# An antibody Fv against a DUF3630 family protein

The starting design is an antibody Fv that sits across a helix of its target, a DUF3630 family protein from Chitinophagaceae.

Target: MQTKNGYPEVVLAAPCESSFFYTTADWLRHEIGISFCNKEKQQNSIYWKFYFGTGIIVLKYDPSTGISLCPAQFANATIEEKAAFKMLTDTMEKANVLIS

Starting design: VH: QVQLVQSGAEVKKPGASVKVSCKASGYTFTNHTINWVRQATGQGLEWMGWMNPNKGFTGYAQKFQGRVTMTRNTSISTAYMELSSLRSEDTAVYYCARVYLEFRGGIIKYLDVWGQGTTVTVSS VL: QSVLTQPPSVSAAPGQKVTISCSGSSSLIEDGAVYWYQQLPGTAPKLLIYSDSNRPSGIPDRFSGSKSGTSATLGITGLQTGDEADYYCGTIPSDSDESWVFGGGTKLTVL

This is the structural model for those sequences.
């Protein structure tokens, strides 16, 4: 988990093709059980948001930086929203049995 | 070796139900989502739904919503697909398939191991 | 609802190249992940290509996948008689809860 830009961020993939964003999103829906509530696409970047606990989290794709998760409010995320993000990352670590 | 072995062929009358089993071996059953896909004779593949055996979550194709139930018994590593209110159009080979997942430069996801198929014939 | 369209059949001679197309909506192809499956007669499908252009271990490089806009293509070079099969494209839709949508299939005949 990184805090380089004033908010926590988990990198899920280094730079890759955008098709991997959609498989990552599908994994979150099926294995973690989230539902995306807002889907934005800006030229070459993709931002899909979902609720987790009391927070809103974004799955982010950029061809130069890859795929990552962070609080949707970025640096403006509240303490409660950052806690929801940690709950998500803890849940994903428990699910990593499906990764290897 | 990873293997999915399905129950034998079934012949059913219209209006009946069928329950197909899919027994997994060679891997940890609860670690992989199972999908069900069917294929009518001489026709294409039709996705029916998925079932996550860890918590029993499911998602069904809209066409089958209300008629299909996908379940599992983790103690015997077996997934089940039950289709009710059968019609002649449901005559098909029914496959279970395991989802392969790998986290390497993004999520790699595909159906890697398929059962041998179960022929279900619906005739009057 | 969403449909992937494939030609019903293609043919080519041994040693030649063939392409099989798959077209659909932007949510199926452009904004999704495209897969290709081979189904030999009497067998379950076998994965050839995942996530547009990637080959799983054991698939020879004479099988290739590509995607442009709302169209995807499976390429097969150095055709062998053993390649005679049905070929299906599949995608994970970006705009629905359904996990897989398959095309109608293309029958490849090696003459």
């Amino acid at each position: 988990m990184q805090t380089k830009n004033g908010y926590p961020e988990v990198v899920l993939a280094a730079p890759c093709e955008s098709s991997f964003f959609y498989t990552t999103a599908d994994w979150l829906r099926h294995e973690i059980g989230i539902s995306f509530c807002n889907k934005e696409k800006q030229q070459n970047s993709i931002y899909w948001k979902f609720y987790f606990g009391t927070g809103i989290i974004v799955l982010k794709y950029d061809p130069s930086t890859g795929i990552s998760l962070c609080p949707a409010q970025f640096a403006n995320a509240t303490i409660e929203e950052k806690a929801a993000f940690k709950m998500l990352t803890d849940t994903m670590e428990k699910a990593n049995v499906l990764i290897s | 070796q990873v293997q999915l072995v399905q129950s034998g062929a079934e012949v059913k009358k219209p209006g009946a139900s069928v329950k197909v089993s899919c027994k997994a071996s060679g891997y940890t059953f609860t670690n992989h989502t199972i999908n069900w896909v069917r294929q009518a004779t001489g026709q294409g593949l039709e996705w029916m739904g998925w079932m996550n055996p860890n918590k029993g979550f499911t998602g069904y194709a809209q066409k089958f919503q209300g008629r299909v139930t996908m379940t599992r018994n983790t103690s015997i590593s077996t997934a089940y697909m039950e289709l009710s209110s059968l019609r002649s159009e449901d005559t098909a080979v029914y496959y279970c398939a395991r989802v392969y997942l790998e986290f390497r430069g993004g999520i790699i996801k595909y159906l890697d191991v398929w059962g041998q198929g179960t022929t279900v014939t619906v005739s009057s | 609802q969403s449909v992937l369209t494939q030609p019903p059949s293609v043919s080519a001679a041994p040693g030649q190249k063939v392409t099989i197309s798959c077209s659909g909506s932007s949510s199926l192809i452009e904004d999704g992940a495209v897969y290709w499956y081979q189904q030999l007669p009497g067998t379950a499908p076998k994965l050839l290509i995942y996530s547009d252009s990637n080959r799983p271990s054991g698939i020879p490089d004479r099988f290739s996948g590509s995607k442009s806009g709302t169209s995807a293509t499976l390429g097969i070079t150095g055709l062998q008689t053993g390649d005679e099969a049905d070929y299906y494209c599949g995608t994970i839709p970006s705009d629905s809860d359904e996990s897989w949508v398959f095309g109608g299939g293309t029958k490849l005949t090696v003459l």

Binder residues carry H: or L: for the heavy or light chain and are numbered sequentially along each, while target residues have no prefix. CDR-H3 covers T23, T24 and W27, and the other heavy loops hydrogen-bond to H30 and E31. The light chain lies over S19, F20 and Y22 and reaches the strand residues K39, K41 and W48. Nothing here is measured: the structures are predictions, and every outcome is inferred from them.

## CDR-H3 and the surrounding loops

The first mutant combines H:H32I, H:L101F and H:I107T. H:H32 has no stable contact, H:L101 rests on W27 and E31, and H:I107 covers T23 and T24, with a backbone hydrogen bond to T23. The mutant ranks higher and becomes the working design. H:F101 lies against T23 and W27, H:I32 grazes E31, and H:T107 lets go of the target. These contacts do not readily explain the gain.

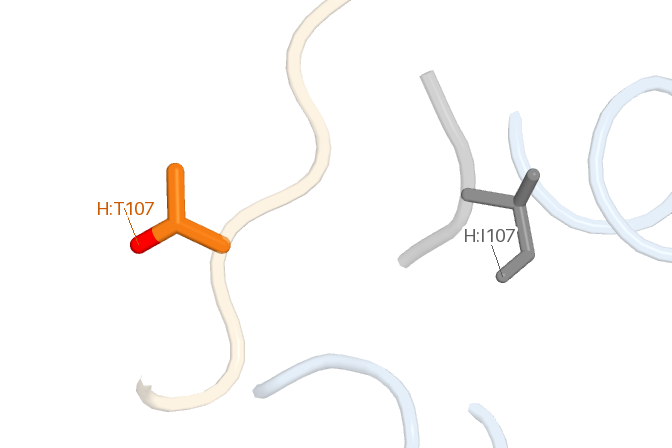
H:I107T, old side chain gray and new orange, with no target residue (blue in other close-ups) near enough to draw. Here and below, any dashes link polar atoms that lie close in one sampled model; the text follows the consensus of the predictions, so the two can differ.

Next, H:F101L changes the ring on T23 and W27, and H:G106V replaces a glycine bonded backbone to backbone with A14. Predicted binding is about the same, so neither is kept. H:L101 holds W27 and H:V106 meets L12, A13 and T24, but H:F103 leaves W27, so gains and losses may cancel.

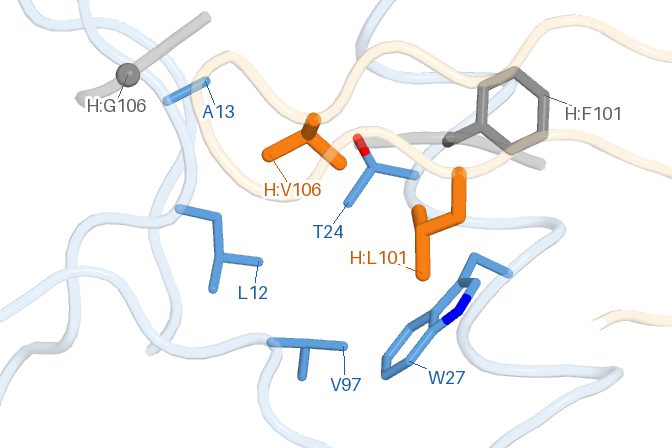
H:G106V and H:F101L with L12, A13, T24, W27 and V97.

H:F57L and L:S94Y come together. The phenylalanine leans on G33, while the serine sits against Y22 and W48 and hydrogen-bonds through its backbone to K39. Predicted affinity is far lower. No reliable pose emerges, leaving the cause open.

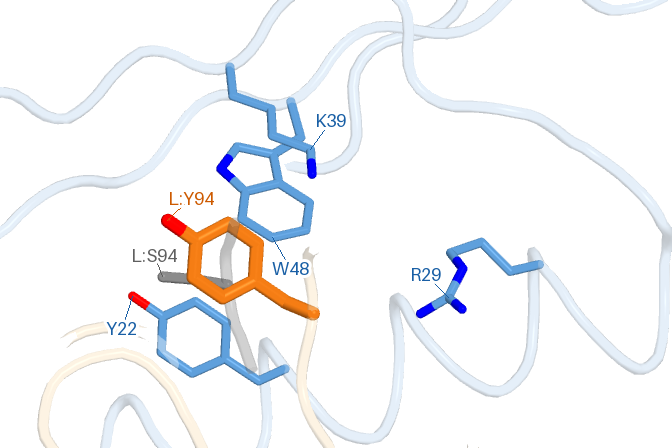
L:S94Y with Y22, R29, K39 and W48.

H:T28Y alters a residue with no lasting contact, and L:D31F one that touches Y22 and forms a salt bridge with K41. This mutant ranks lower. The pose shifts, H:Y28 stays unengaged, and L:F31 only brushes Y22 and K41. Losing the charge pair is a plausible cause, even though L:D97 gains salt bridges to R29 and K39.

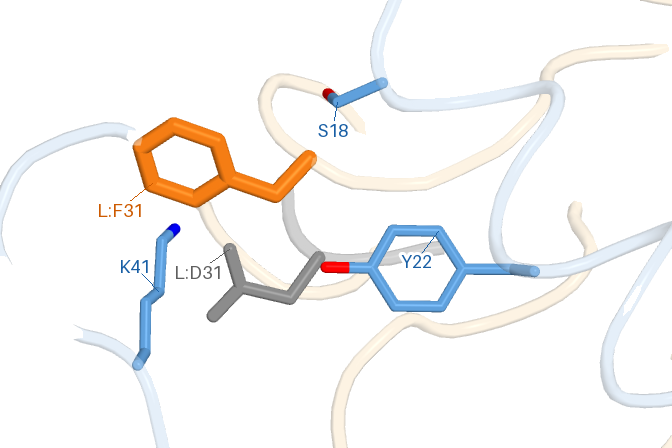
L:D31F beside S18, Y22 and K41.

H:F101V and H:G106R revisit the ring on T23 and W27 and the glycine bonded to A14. Predicted binding is stronger, and both mutations are carried forward. Valine still reaches W27, arginine lies along A13 and F20, and H:F103, H:I108 and H:Y110 pick up F20, T23 and D26 respectively. The benefit may come from the whole loop resettling, and neither mutation can be credited alone.

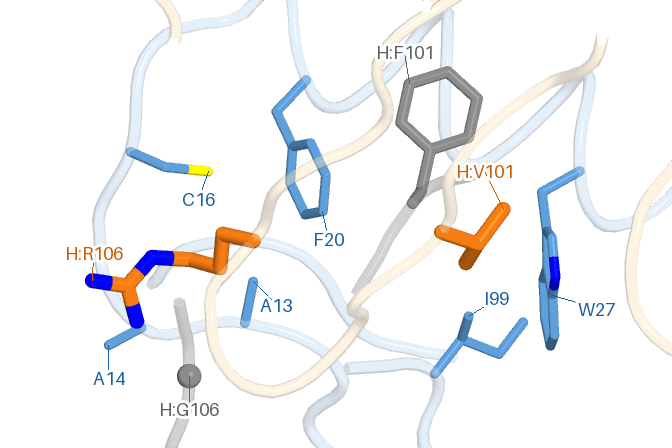
H:G106R and H:F101V with target residues including A13, A14, F20 and W27.

## Along the helix, from S19 to E31

H:N52Y replaces an asparagine that hydrogen-bonds to E31 and the H30 backbone, while H:I108T replaces an isoleucine on F20 and T23. The pair ranks far lower, with no dependable pose. Lost hydrogen bonds or reduced nonpolar cover could each contribute.

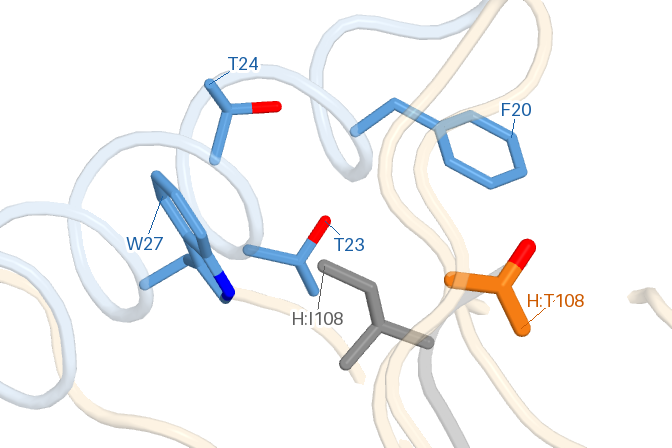
H:I108T with F20, T23, T24 and W27.

H:T33R and L:D52N change residues that only skim H30 and S19, respectively. Predicted binding is much weaker, and the Fv cannot be placed with confidence. Arginine may be hard to accommodate beside H30, but there are no contacts to confirm that.

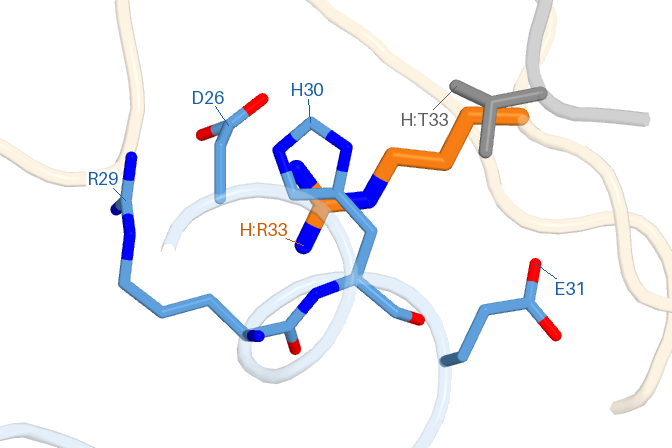
H:T33R laid onto the working design's pose, near D26, R29, H30 and E31.

Then come H:T107I and H:K109L. The threonine just grazes F20, and the lysine, paired with D26 at the start, now has no steady partner. Predicted affinity is far higher, making this the working design. The restored H:I107 contacts T24, W27 and V97, and H:L109 contacts T23 and W27. H:T33 gains hydrogen bonds to H30 and E31 as H:W50 and H:N52 each lose one. Together the two aliphatic side chains probably bury the W27 surface better than their polar predecessors.

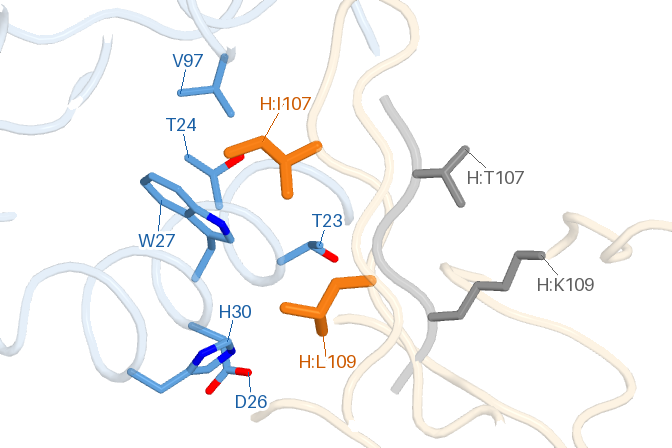
H:T107I and H:K109L with T23, T24, D26, W27, H30 and V97.

The next mutant carries H:T33G, H:V99D and L:S99Y. H:T33 bonds to H30 and E31, H:V99 rests on H30, and L:S99 hydrogen-bonds to D26. It ranks far below the working design. Glycine scarcely reaches E31, aspartate puts a negative charge near that same glutamate, and tyrosine trades the D26 bond for contact with H30. Repulsion and missing hydrogen bonds likely add up.

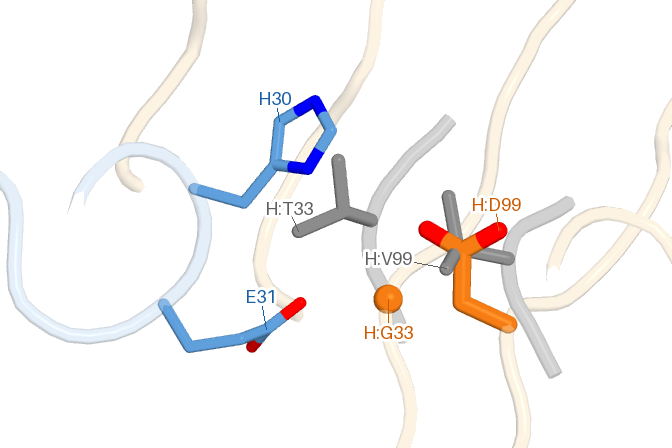
H:T33G and H:V99D beside H30 and E31.

## The strand edge and the W27 patch

L:G32M changes a glycine that brushes S19 and Y22, and L:S94R the serine held by Y22, W48 and K39. Predicted binding is far weaker. Both new side chains touch Y22, but L:R94 loses W48 and the K39 bond and comes close to K41. A positive charge probably suits this lysine-bearing edge poorly.

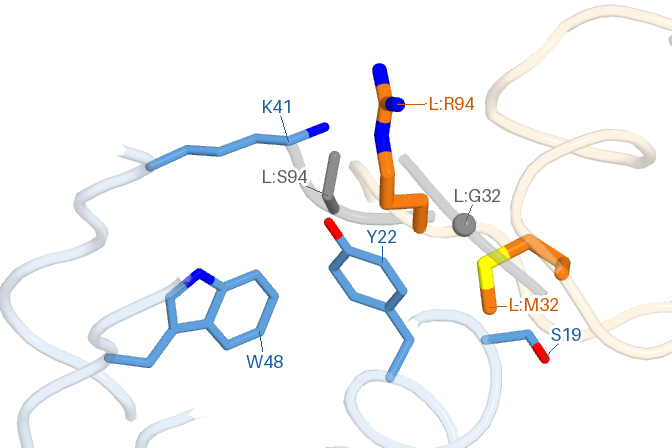
L:S94R and L:G32M with S19, Y22, K41 and W48.

With H:T33Y and H:L109N, the residues replaced are the threonine bonded to H30 and E31 and the leucine on T23 and W27. Predicted affinity is lower. Tyrosine lies against H30 and E31 without bonding to them, and asparagine bonds to the T23 backbone but leaves W27. The new polar contacts apparently do not repay those losses.

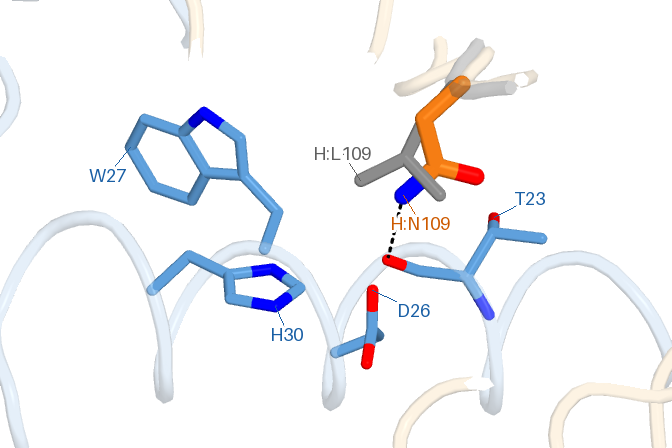
H:L109N with T23, D26, W27 and H30.

H:R106F, at the arginine on F20, is paired with L:S94Y, at the serine by Y22, W48 and K39. The mutant ranks lower. Phenylalanine keeps F20, while tyrosine keeps Y22 and W48, adds K41 and bonds to the K39 backbone. H:V99 slips off H30, but otherwise the contacts offer little explanation.

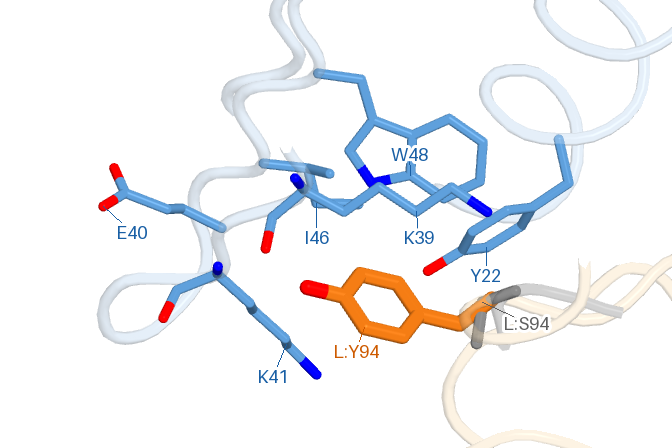
L:S94Y among target residues including Y22, K39, K41 and W48.

Another mutant joins H:W50D, L:I92R and L:S94M. The tryptophan covers R29 and H30, the isoleucine Y22 and D26, and the serine meets Y22, W48 and K39. Predicted binding is weaker. L:R92 forms a salt bridge with D26 and L:M94 spreads over A25, D26, R29, F36 and W48, yet H:D50 has no stable partner and H:T33 loses its hydrogen bonds. Loosening the hold around H30 seems to outweigh the additions.

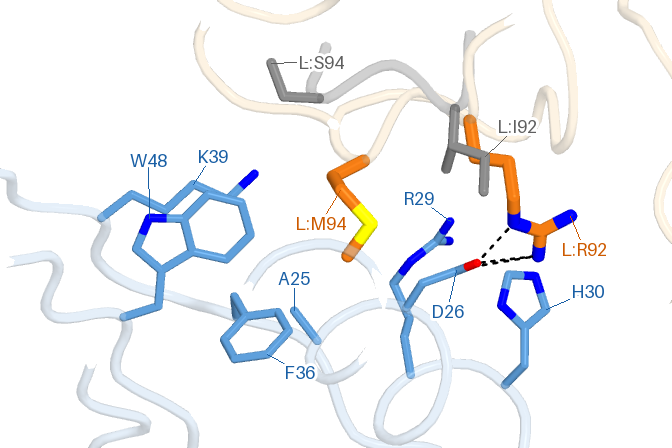
L:S94M and L:I92R with target residues including D26, R29, F36 and W48.

H:L109R replaces the leucine on T23 and W27, and L:S94G the serine at Y22, W48 and K39. Here predicted affinity is much lower. Arginine retains T23 and W27, pairs with D26 and bonds to H30, whereas glycine keeps only glancing contact with the serine's partners. The cost may lie in partly burying a charge, in a more flexible CDR-L3, or in both.

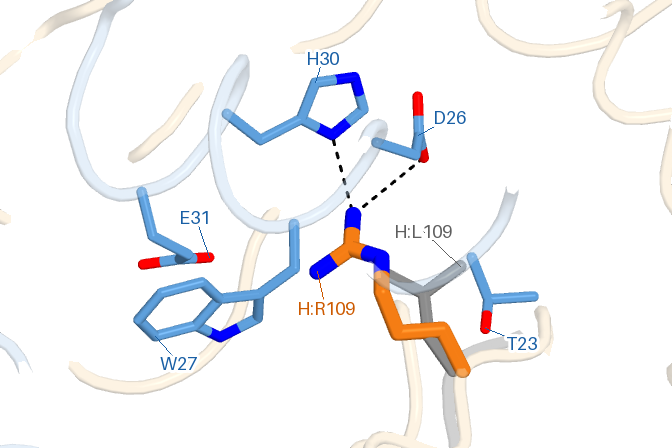
H:L109R with T23, D26, W27, H30 and E31.

H:L109P changes the same leucine on T23 and W27, alongside L:S99G at the serine bonded to D26. This combination ranks far lower. Proline touches only T23, glycine makes no lasting contact, and H:T33 comes away from H30. Uncovering W27 and losing the D26 bond are likely contributors, and proline may also distort the loop.

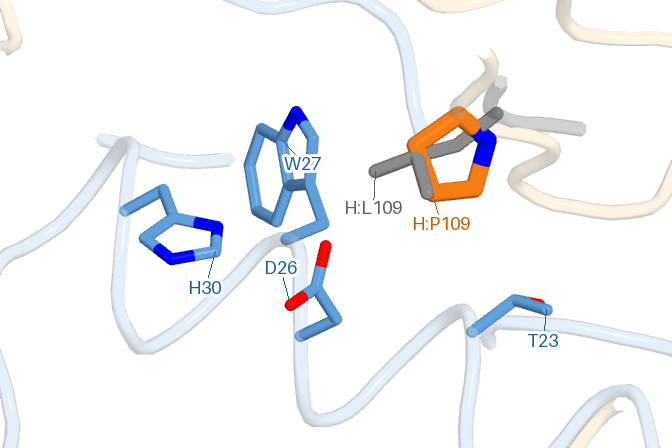
H:L109P with T23, D26, W27 and H30.

## The whole interface

The best design is the working design reached with H:T107I and H:K109L. It ranks far higher than the start and has a confidently predicted interface. Its net mutations are H:H32I, H:L101V, H:G106R and H:K109L.

Final design: VH: QVQLVQSGAEVKKPGASVKVSCKASGYTFTNITINWVRQATGQGLEWMGWMNPNKGFTGYAQKFQGRVTMTRNTSISTAYMELSSLRSEDTAVYYCARVYVEFRGRIILYLDVWGQGTTVTVSS VL: QSVLTQPPSVSAAPGQKVTISCSGSSSLIEDGAVYWYQQLPGTAPKLLIYSDSNRPSGIPDRFSGSKSGTSATLGITGLQTGDEADYYCGTIPSDSDESWVFGGGTKLTVL

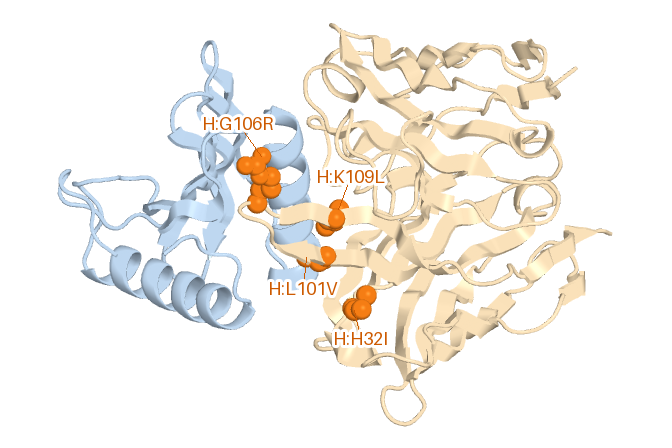
The final complex, target pale blue and binder pale orange, with side chains that differ from the start as orange spheres.

The predictions favor aliphatic side chains around W27, supplied by H:V101, H:I107 and H:L109 and extending to T23, T24 and V97, with H:R106 lying on F20. At H30 and E31 they favor small hydrogen-bonding residues, H:T33 and H:N52, next to the aromatic H:W50 and nonpolar H:V99. On the light chain they favor serine at L:S94 against Y22 and W48, a hydroxyl at L:S99 for D26, and acids at L:D31 for K41 and L:D97 for R29 and K39.

Because the mutations come in groups, each single-position preference is an inference. The pattern argues against an acid near E31, a base near K41, a polar residue or proline replacing H:L109, and either bulk or glycine replacing L:S94. Added salt bridges do not rescue mutants that give up established contacts elsewhere.